Fitting a minibinder to a Chloroflexota cupin

The surface covered here is a stretch of β-strands and their neighboring loops, with a mix of hydrophobic and polar side chains. It belongs to a cupin from an unclassified Chloroflexota bacterium, and the binder has 65 residues.

The target sequence, possibly one domain of the protein: MLVQAVEPVIYEDIEALIKDIPPESIVSRTILKTEYGNVTLFGFDAGQSLSEHTSTRPAIMHFLRGEATVTLDEQVVDARPGTWIHMAAGQKHGILARTTVVMLLLLFNATE

The starting binder: MEFTEDDLIYIEELDDGGYLYVFYDKEKDRLYVFYAKNDEEPYLIMKARFPGYDEERIEGLVELQ

In silico complex, binder last:
Amino acid sequence: MLVQAVEPVIYEDIEALIKDIPPESIVSRTILKTEYGNVTLFGFDAGQSLSEHTSTRPAIMHFLRGEATVTLDEQVVDARPGTWIHMAAGQKHGILARTTVVMLLLLFNATE
Amino acid sequence: MEFTEDDLIYIEELDDGGYLYVFYDKEKDRLYVFYAKNDEEPYLIMKARFPGYDEERIEGLVELQ
Repeated sequence: MLVQAVEPVIYEDIEALIKDIPPESIVSRTILKTEYGNVTLFGFDAGQSLSEHTSTRPAIMHFLRGEATVTLDEQVVDARPGTWIHMAAGQKHGILARTTVVMLLLLFNATE
Repeated sequence: MEFTEDDLIYIEELDDGGYLYVFYDKEKDRLYVFYAKNDEEPYLIMKARFPGYDEERIEGLVELQ
């Protein structure tokens, strides 16, 4: 499988791509989709959550706006702008947005 | 909360052998994502308002899992 030659993808302010987050909503914007992984930008309204479950692929969560409680197995992380978390495949995790949150998710495809 | 087969708009098998089931409640404009692995009962992992159903947005939300 061949990756097509593509031009650089440039966002001057990636956080700004999520402007309005409707009440009680989680919104997403696809940033990059490749054969080796995907990058998606998420916006959470305050109070929105992702209940604890197992990650299926290696991932990085990079918080750009707001504050969230992230659970990682037994560990609880107070995420805020700049927080960067790597999760291996199989990592149990959950997210609770305490404020409006913008988070960048980098997903890596497993190589076989 | 009760869903019919017509409310089920997306199913994805995950690399761990589990499944994601996405239901859309058009009266409330809400998505409900359930996760099931092995022979365990599905459980709700996410709900969010989703004004204007959009398949590309669903794929993004599935990636959040």

All structures and outcomes here are computed predictions, and none comes from an assay. Each trial mutates the parent, meaning the best design so far. Mutations are always in the binder, which begins without a reliable binding pose.

What happens with K47→I + P51→H + R57→T?

The variant ranks lower. It replaces positive charges in the binder's fourth strand and its helix, along with a loop proline. Neither design docks convincingly, so no contact explains the difference.

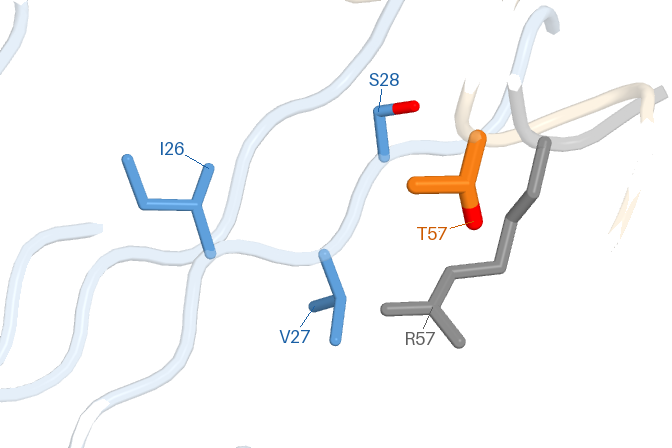
R57→T near target I26, V27 and S28, with the old side chain gray, the new one orange and target residues blue. In every panel, a dashed line is a polar contact in that particular model; the discussion ignores those that don't recur across predictions.

How does L14→T + K47→S fare?

This pair is predicted to be damaging. It puts small hydroxyl side chains into the first and fourth strands, and the binder's placement stays too uncertain to suggest a cause.

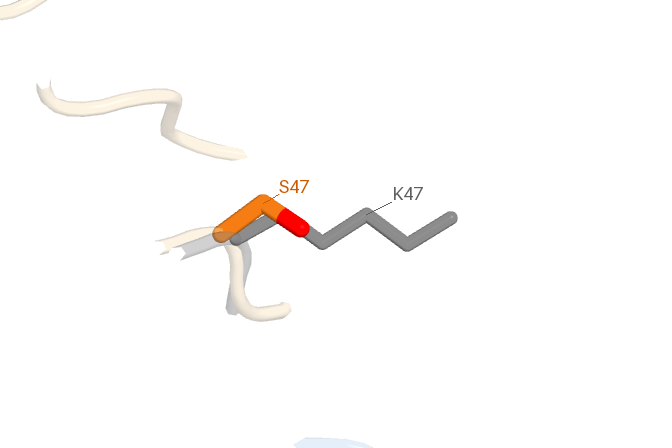
K47→S, with no target residue near enough to draw.

What does I45→L + Q65→A do?

Computed binding goes up, and the variant becomes the parent. A credible pose appears. In the fourth strand, binder L45 pairs backbone to backbone with target S51 and rests against target H53. The backbone of the terminal A65 hydrogen-bonds to target H53 and S55. Moving the side-chain branch at 45 and shortening residue 65 may let both backbones approach, though their effects cannot be separated.

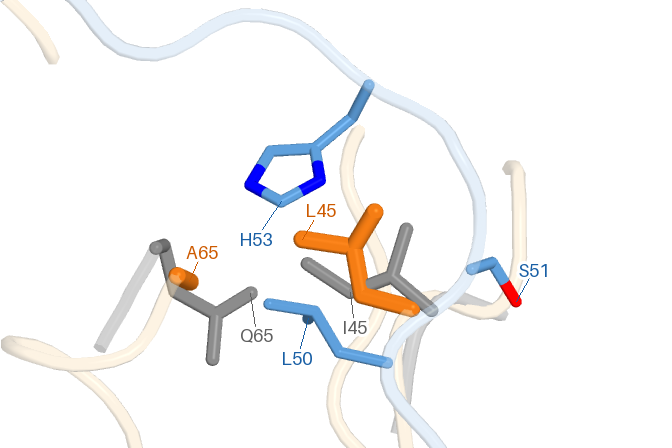
I45→L and Q65→A with target L50, S51 and H53.

What comes of L14→K + K26→E?

The design ranks worse. Neither the strand position nor the loop position holds a lasting target contact, before or after. Elsewhere, binder R49 leaves target S25, and binder R57 loses its hydrogen bond to the target I26 backbone and its packing against V27. The effect seems indirect.

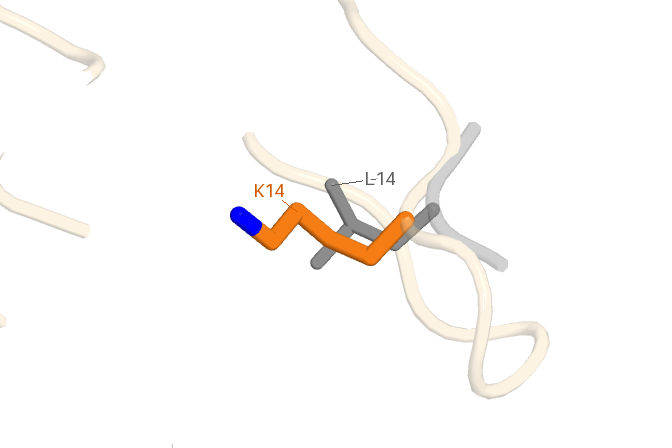
L14→K, with no target residue in drawing range.

And L44→S + K47→S + A65→S?

Computed binding goes down sharply, and the pose becomes unreliable. In the parent, these residues hydrogen-bond through their backbones: 44 to target S51, 47 to Q48, and 65 to H53 and S55. Serine could make the same bonds, but two serines may weaken the strand that presents them.

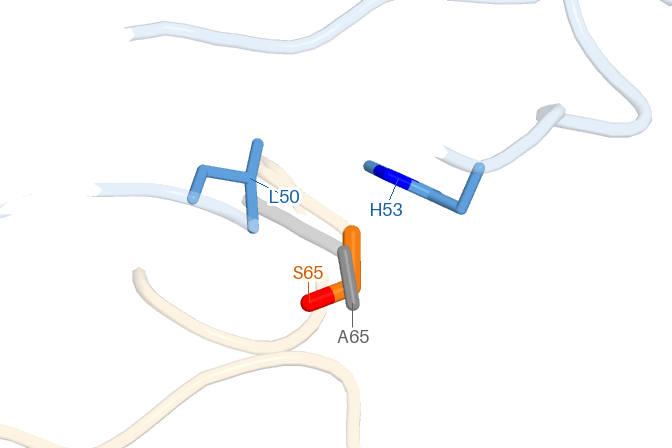
A65→S beside target L50 and H53.

What is the effect of L14→K + Y53→D + E63→L?

The set is predicted to be tolerated, ranking about level, so the parent stays. Binder positions 14 and 53 have no stable target contact. In the helix, L63 keeps the glutamate's packing against target L107 but cannot make its hydrogen bonds to N38 and T40. Binder R57 also lets go of target I26 and V27, and A65 of target S55.

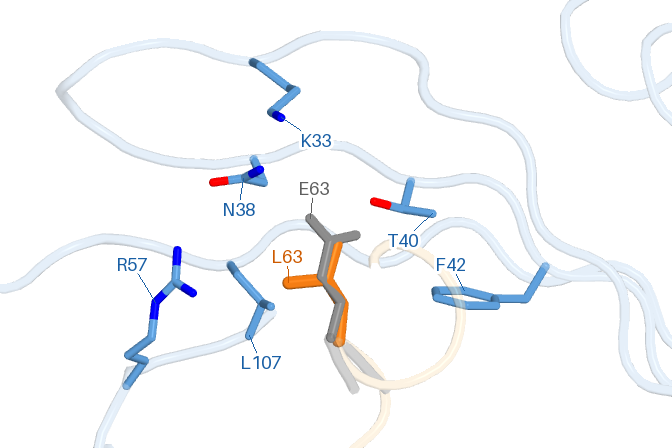
E63→L among target K33, N38, T40, F42, R57 and L107.

How does L14→K + R57→Y + E63→L compare?

It ranks higher and is the new parent. Binder Y57 preserves arginine's hydrogen bond to the target I26 backbone, though not the V27 packing. L63 again lies against target L107, a natural hydrophobic partner, and K14 grazes target T56. Binder M46 now meets target L50, and the L64 backbone bonds to target H53, while A65 releases S55. The contrast with the previous trial suggests that tyrosine helps at 57, but that trial also altered position 53.

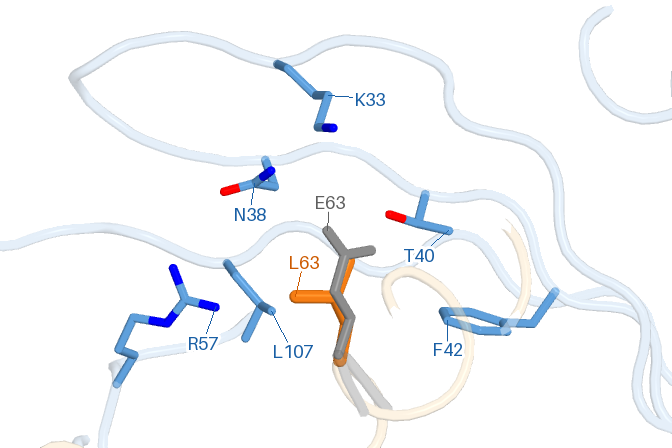
E63→L with target K33, N38, T40, F42, R57 and L107 around it.

What follows from A48→G + R49→L + Y57→M?

The combination is computed to be strongly unfavorable. Glycine loses alanine's packing against target S25 and I26. Binder L49 still pairs with the target E24 backbone and adds backbone bonds nearby, but forfeits arginine's salt bridge to E24. M57 has no donor for the target I26 backbone. Binder K47, L61 and L64 lose contacts too, and gains elsewhere, including a salt bridge from binder E59 to target K33, evidently do not compensate.

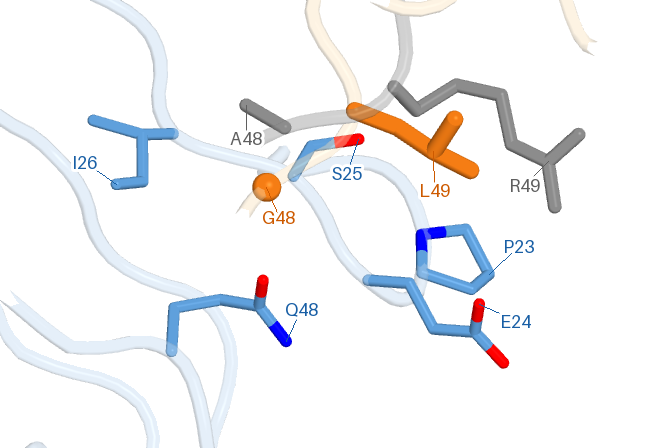
R49→L and A48→G beside target P23, E24, S25, I26 and Q48.

What about I11→E + Y19→F?

The variant ranks far lower and no longer docks reliably. These residues, in the first and second strands, have no persistent target contact in the parent. The new charge or missing hydroxyl may disturb the binder itself, but the contacts offer no explanation.

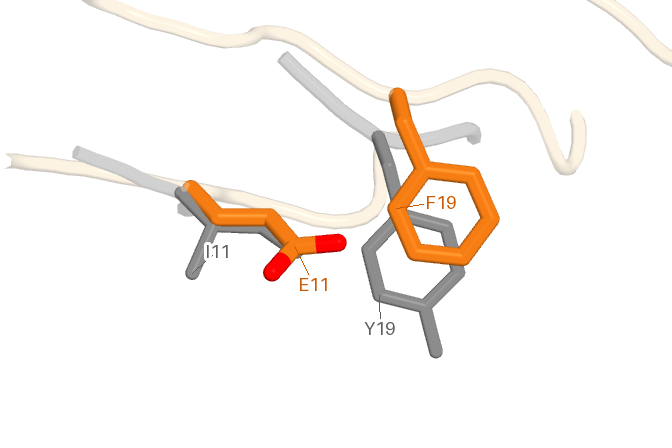
I11→E and Y19→F, with no target residue close enough to show.

Where does L44→P + R49→D + L64→F lead?

It is predicted to be highly damaging, leaving no trustworthy pose. Each mutation is a plausible cause. Proline lacks a backbone NH and fits strands poorly, and binder 44 bonds to target S51 through its backbone. Aspartate brings a like charge toward target E24. Phenylalanine may crowd the spot where binder L64 sits against target F42 and F44.

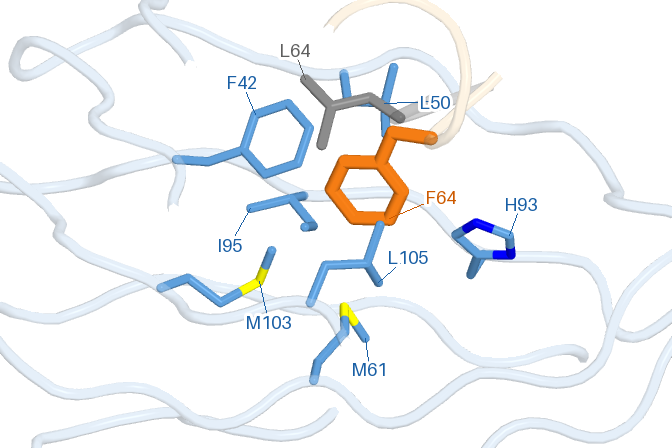
L64→F among target F42, L50, M61, H93, I95, M103 and L105.

How does the binder respond to M46→V + R49→H + E56→Y?

Computed binding drops steeply, and the pose is again uncertain. Valine may be too short to reach target L50 as methionine does, and the mostly neutral histidine is a poor substitute in a salt bridge with target E24. Binder E56, in the helix, has no regular target partner to lose.

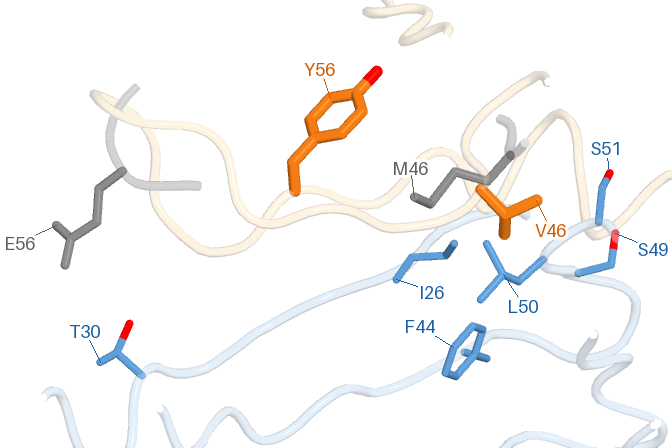
M46→V and E56→Y laid onto the parent's pose, with target I26, T30, F44, S49, L50 and S51.

What results from D16→H + L45→T + A65→Y?

The design ranks much worse, with no dependable placement. In the parent, binder loop residue D16 touches target T56, while L45 and A65 both engage target H53. A smaller, polar threonine may cover that ring poorly, and tyrosine may be too bulky at the terminus.

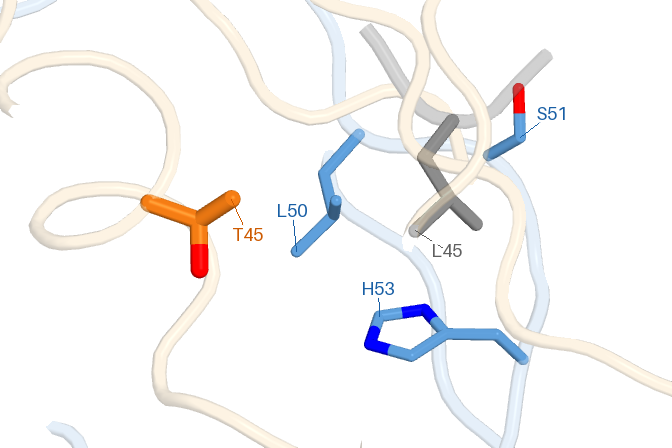
L45→T laid onto the parent's pose, near target L50, S51 and H53.

What does L63→I + A65→T bring?

This pair is computed to be very unfavorable. Yet binder I63 touches target N38 and F42 as well as L107, and T65 retains the backbone bond to target H53, so the contacts do not explain the drop. Both new residues are β-branched, which may suit the helix and its end poorly.

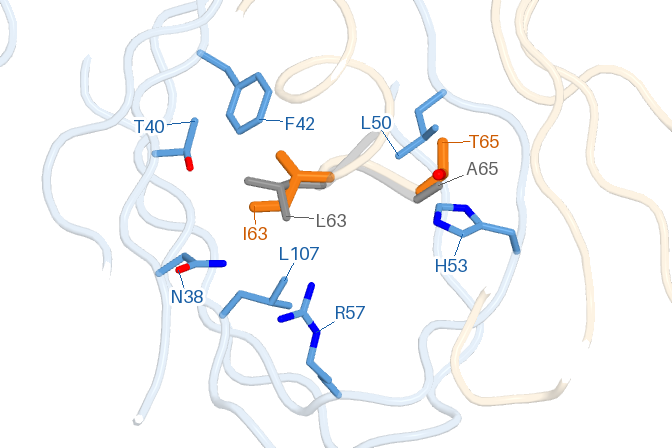
L63→I and A65→T with target N38, T40, F42, L50, H53, R57 and L107.

How does I11→E + E41→P + G60→A turn out?

It is predicted to be advantageous and is carried forward. Binder A60 brushes target T40 in addition to S28 and F42, which glycine already skims. Alanine also favors helices, and proline may stiffen the loop at 41. Positions 11 and 41 form no lasting target contact, and no mutation can be credited alone. Since E11 is accepted here, suspicion for the earlier I11→E + Y19→F result shifts toward F19.

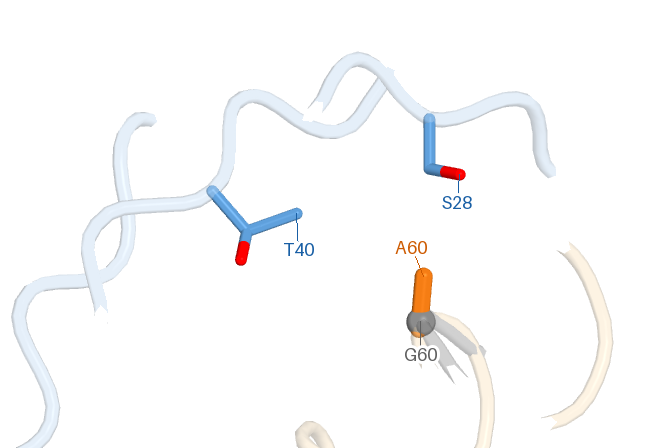
G60→A near target S28 and T40.

What changes with D29→N + L44→F + R49→K?

The variant ranks better and takes over as parent, although these positions keep the same contacts. Binder F44 maintains the backbone bond to target S51, K49 pairs with and lies against target E24 as arginine does, and N29 stays off the interface. Phenylalanine suits a strand and lysine preserves the positive charge, but the source of the gain is unclear.

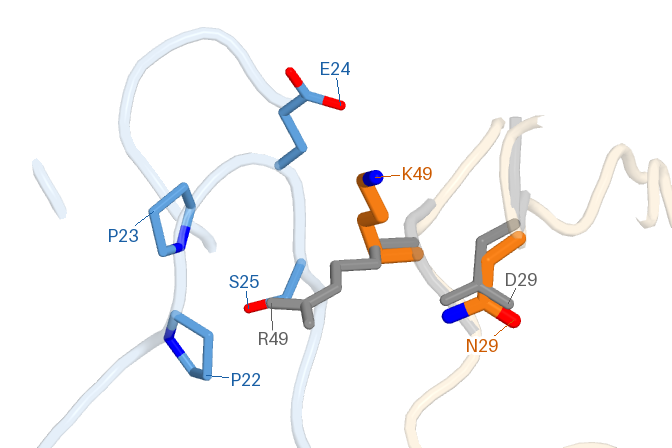
R49→K and D29→N with target P22, P23, E24 and S25.

What is the outcome of L45→I + Y53→F + Y57→N?

Computed binding goes down substantially. Binder I45 keeps leucine's contacts with target S51 and H53, and position 53 remains off the interface. The shorter N57 loses the hydrogen bond to the target I26 backbone and only skims S28. That is the clearest loss, though not a proven cause, and new packing by binder K14 on target T56 and L64 on target L50 does not offset the mutations.

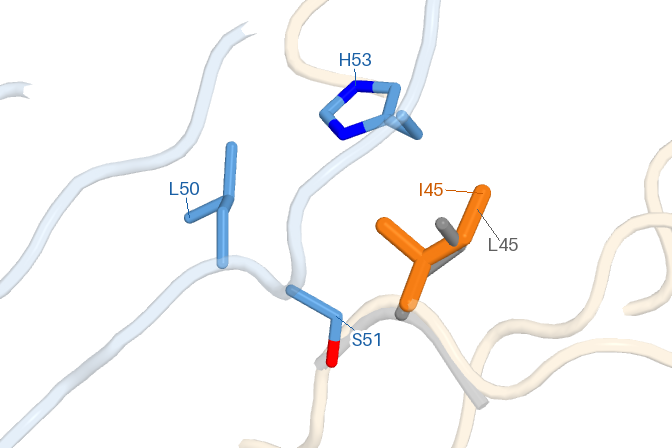
L45→I beside target L50, S51 and H53.

The best design overall is the parent established by D29→N + L44→F + R49→K. It ranks far higher than the start and has a confidently predicted interface.

Its sequence: MEFTEDDLIYEEEKDDGGYLYVFYDKEKNRLYVFYAKNDEPPYFLMKAKFPGYDEEYIEALVLLA

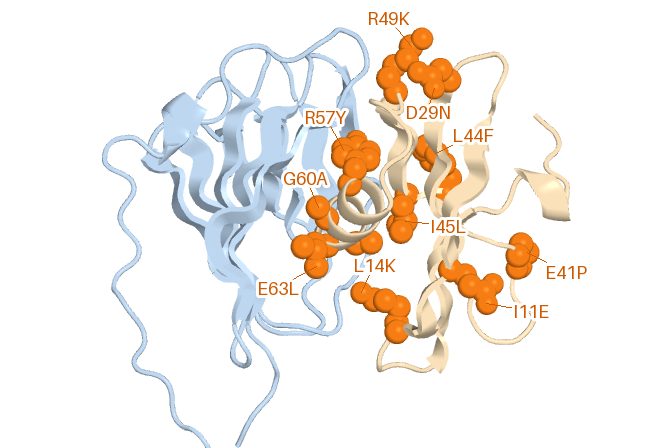
The final complex, with the target pale blue, the binder pale orange and side chains that differ from the start as orange spheres.

What does this target want from a binder?

The predictions favor a strand that offers backbone hydrogen bonds: binder 44 and 45 to target S51, 47 to Q48, and 49 to E24. Its favored side chains are phenylalanine or leucine at 44, leucine at 45 against target H53, methionine at 46 against L50, alanine at 48 against I26, and lysine or arginine at 49. Around it, binder R30 forms a salt bridge with target E24, Y43 lies against target S51 and E52, and D15 and D16 touch target T56.

In the helix, the predictions favor a long hydrogen-bond donor at 57, such as tyrosine, to reach the target I26 backbone. Leucines supply the hydrophobic face: 61 against target I26, 63 against L107, and 64 against I26, F42 and F44. Alanines suit 60 and 65, and the backbones of 64 and 65 bond to target H53.

The predictions disfavor designs with serine, proline or glycine introduced into the binding strand, no positive charge at 49, methionine or asparagine at 57, phenylalanine at 64, or β-branched residues at 63 and 65. Every mutation was tried alongside others, so these cautions apply most firmly to the combinations.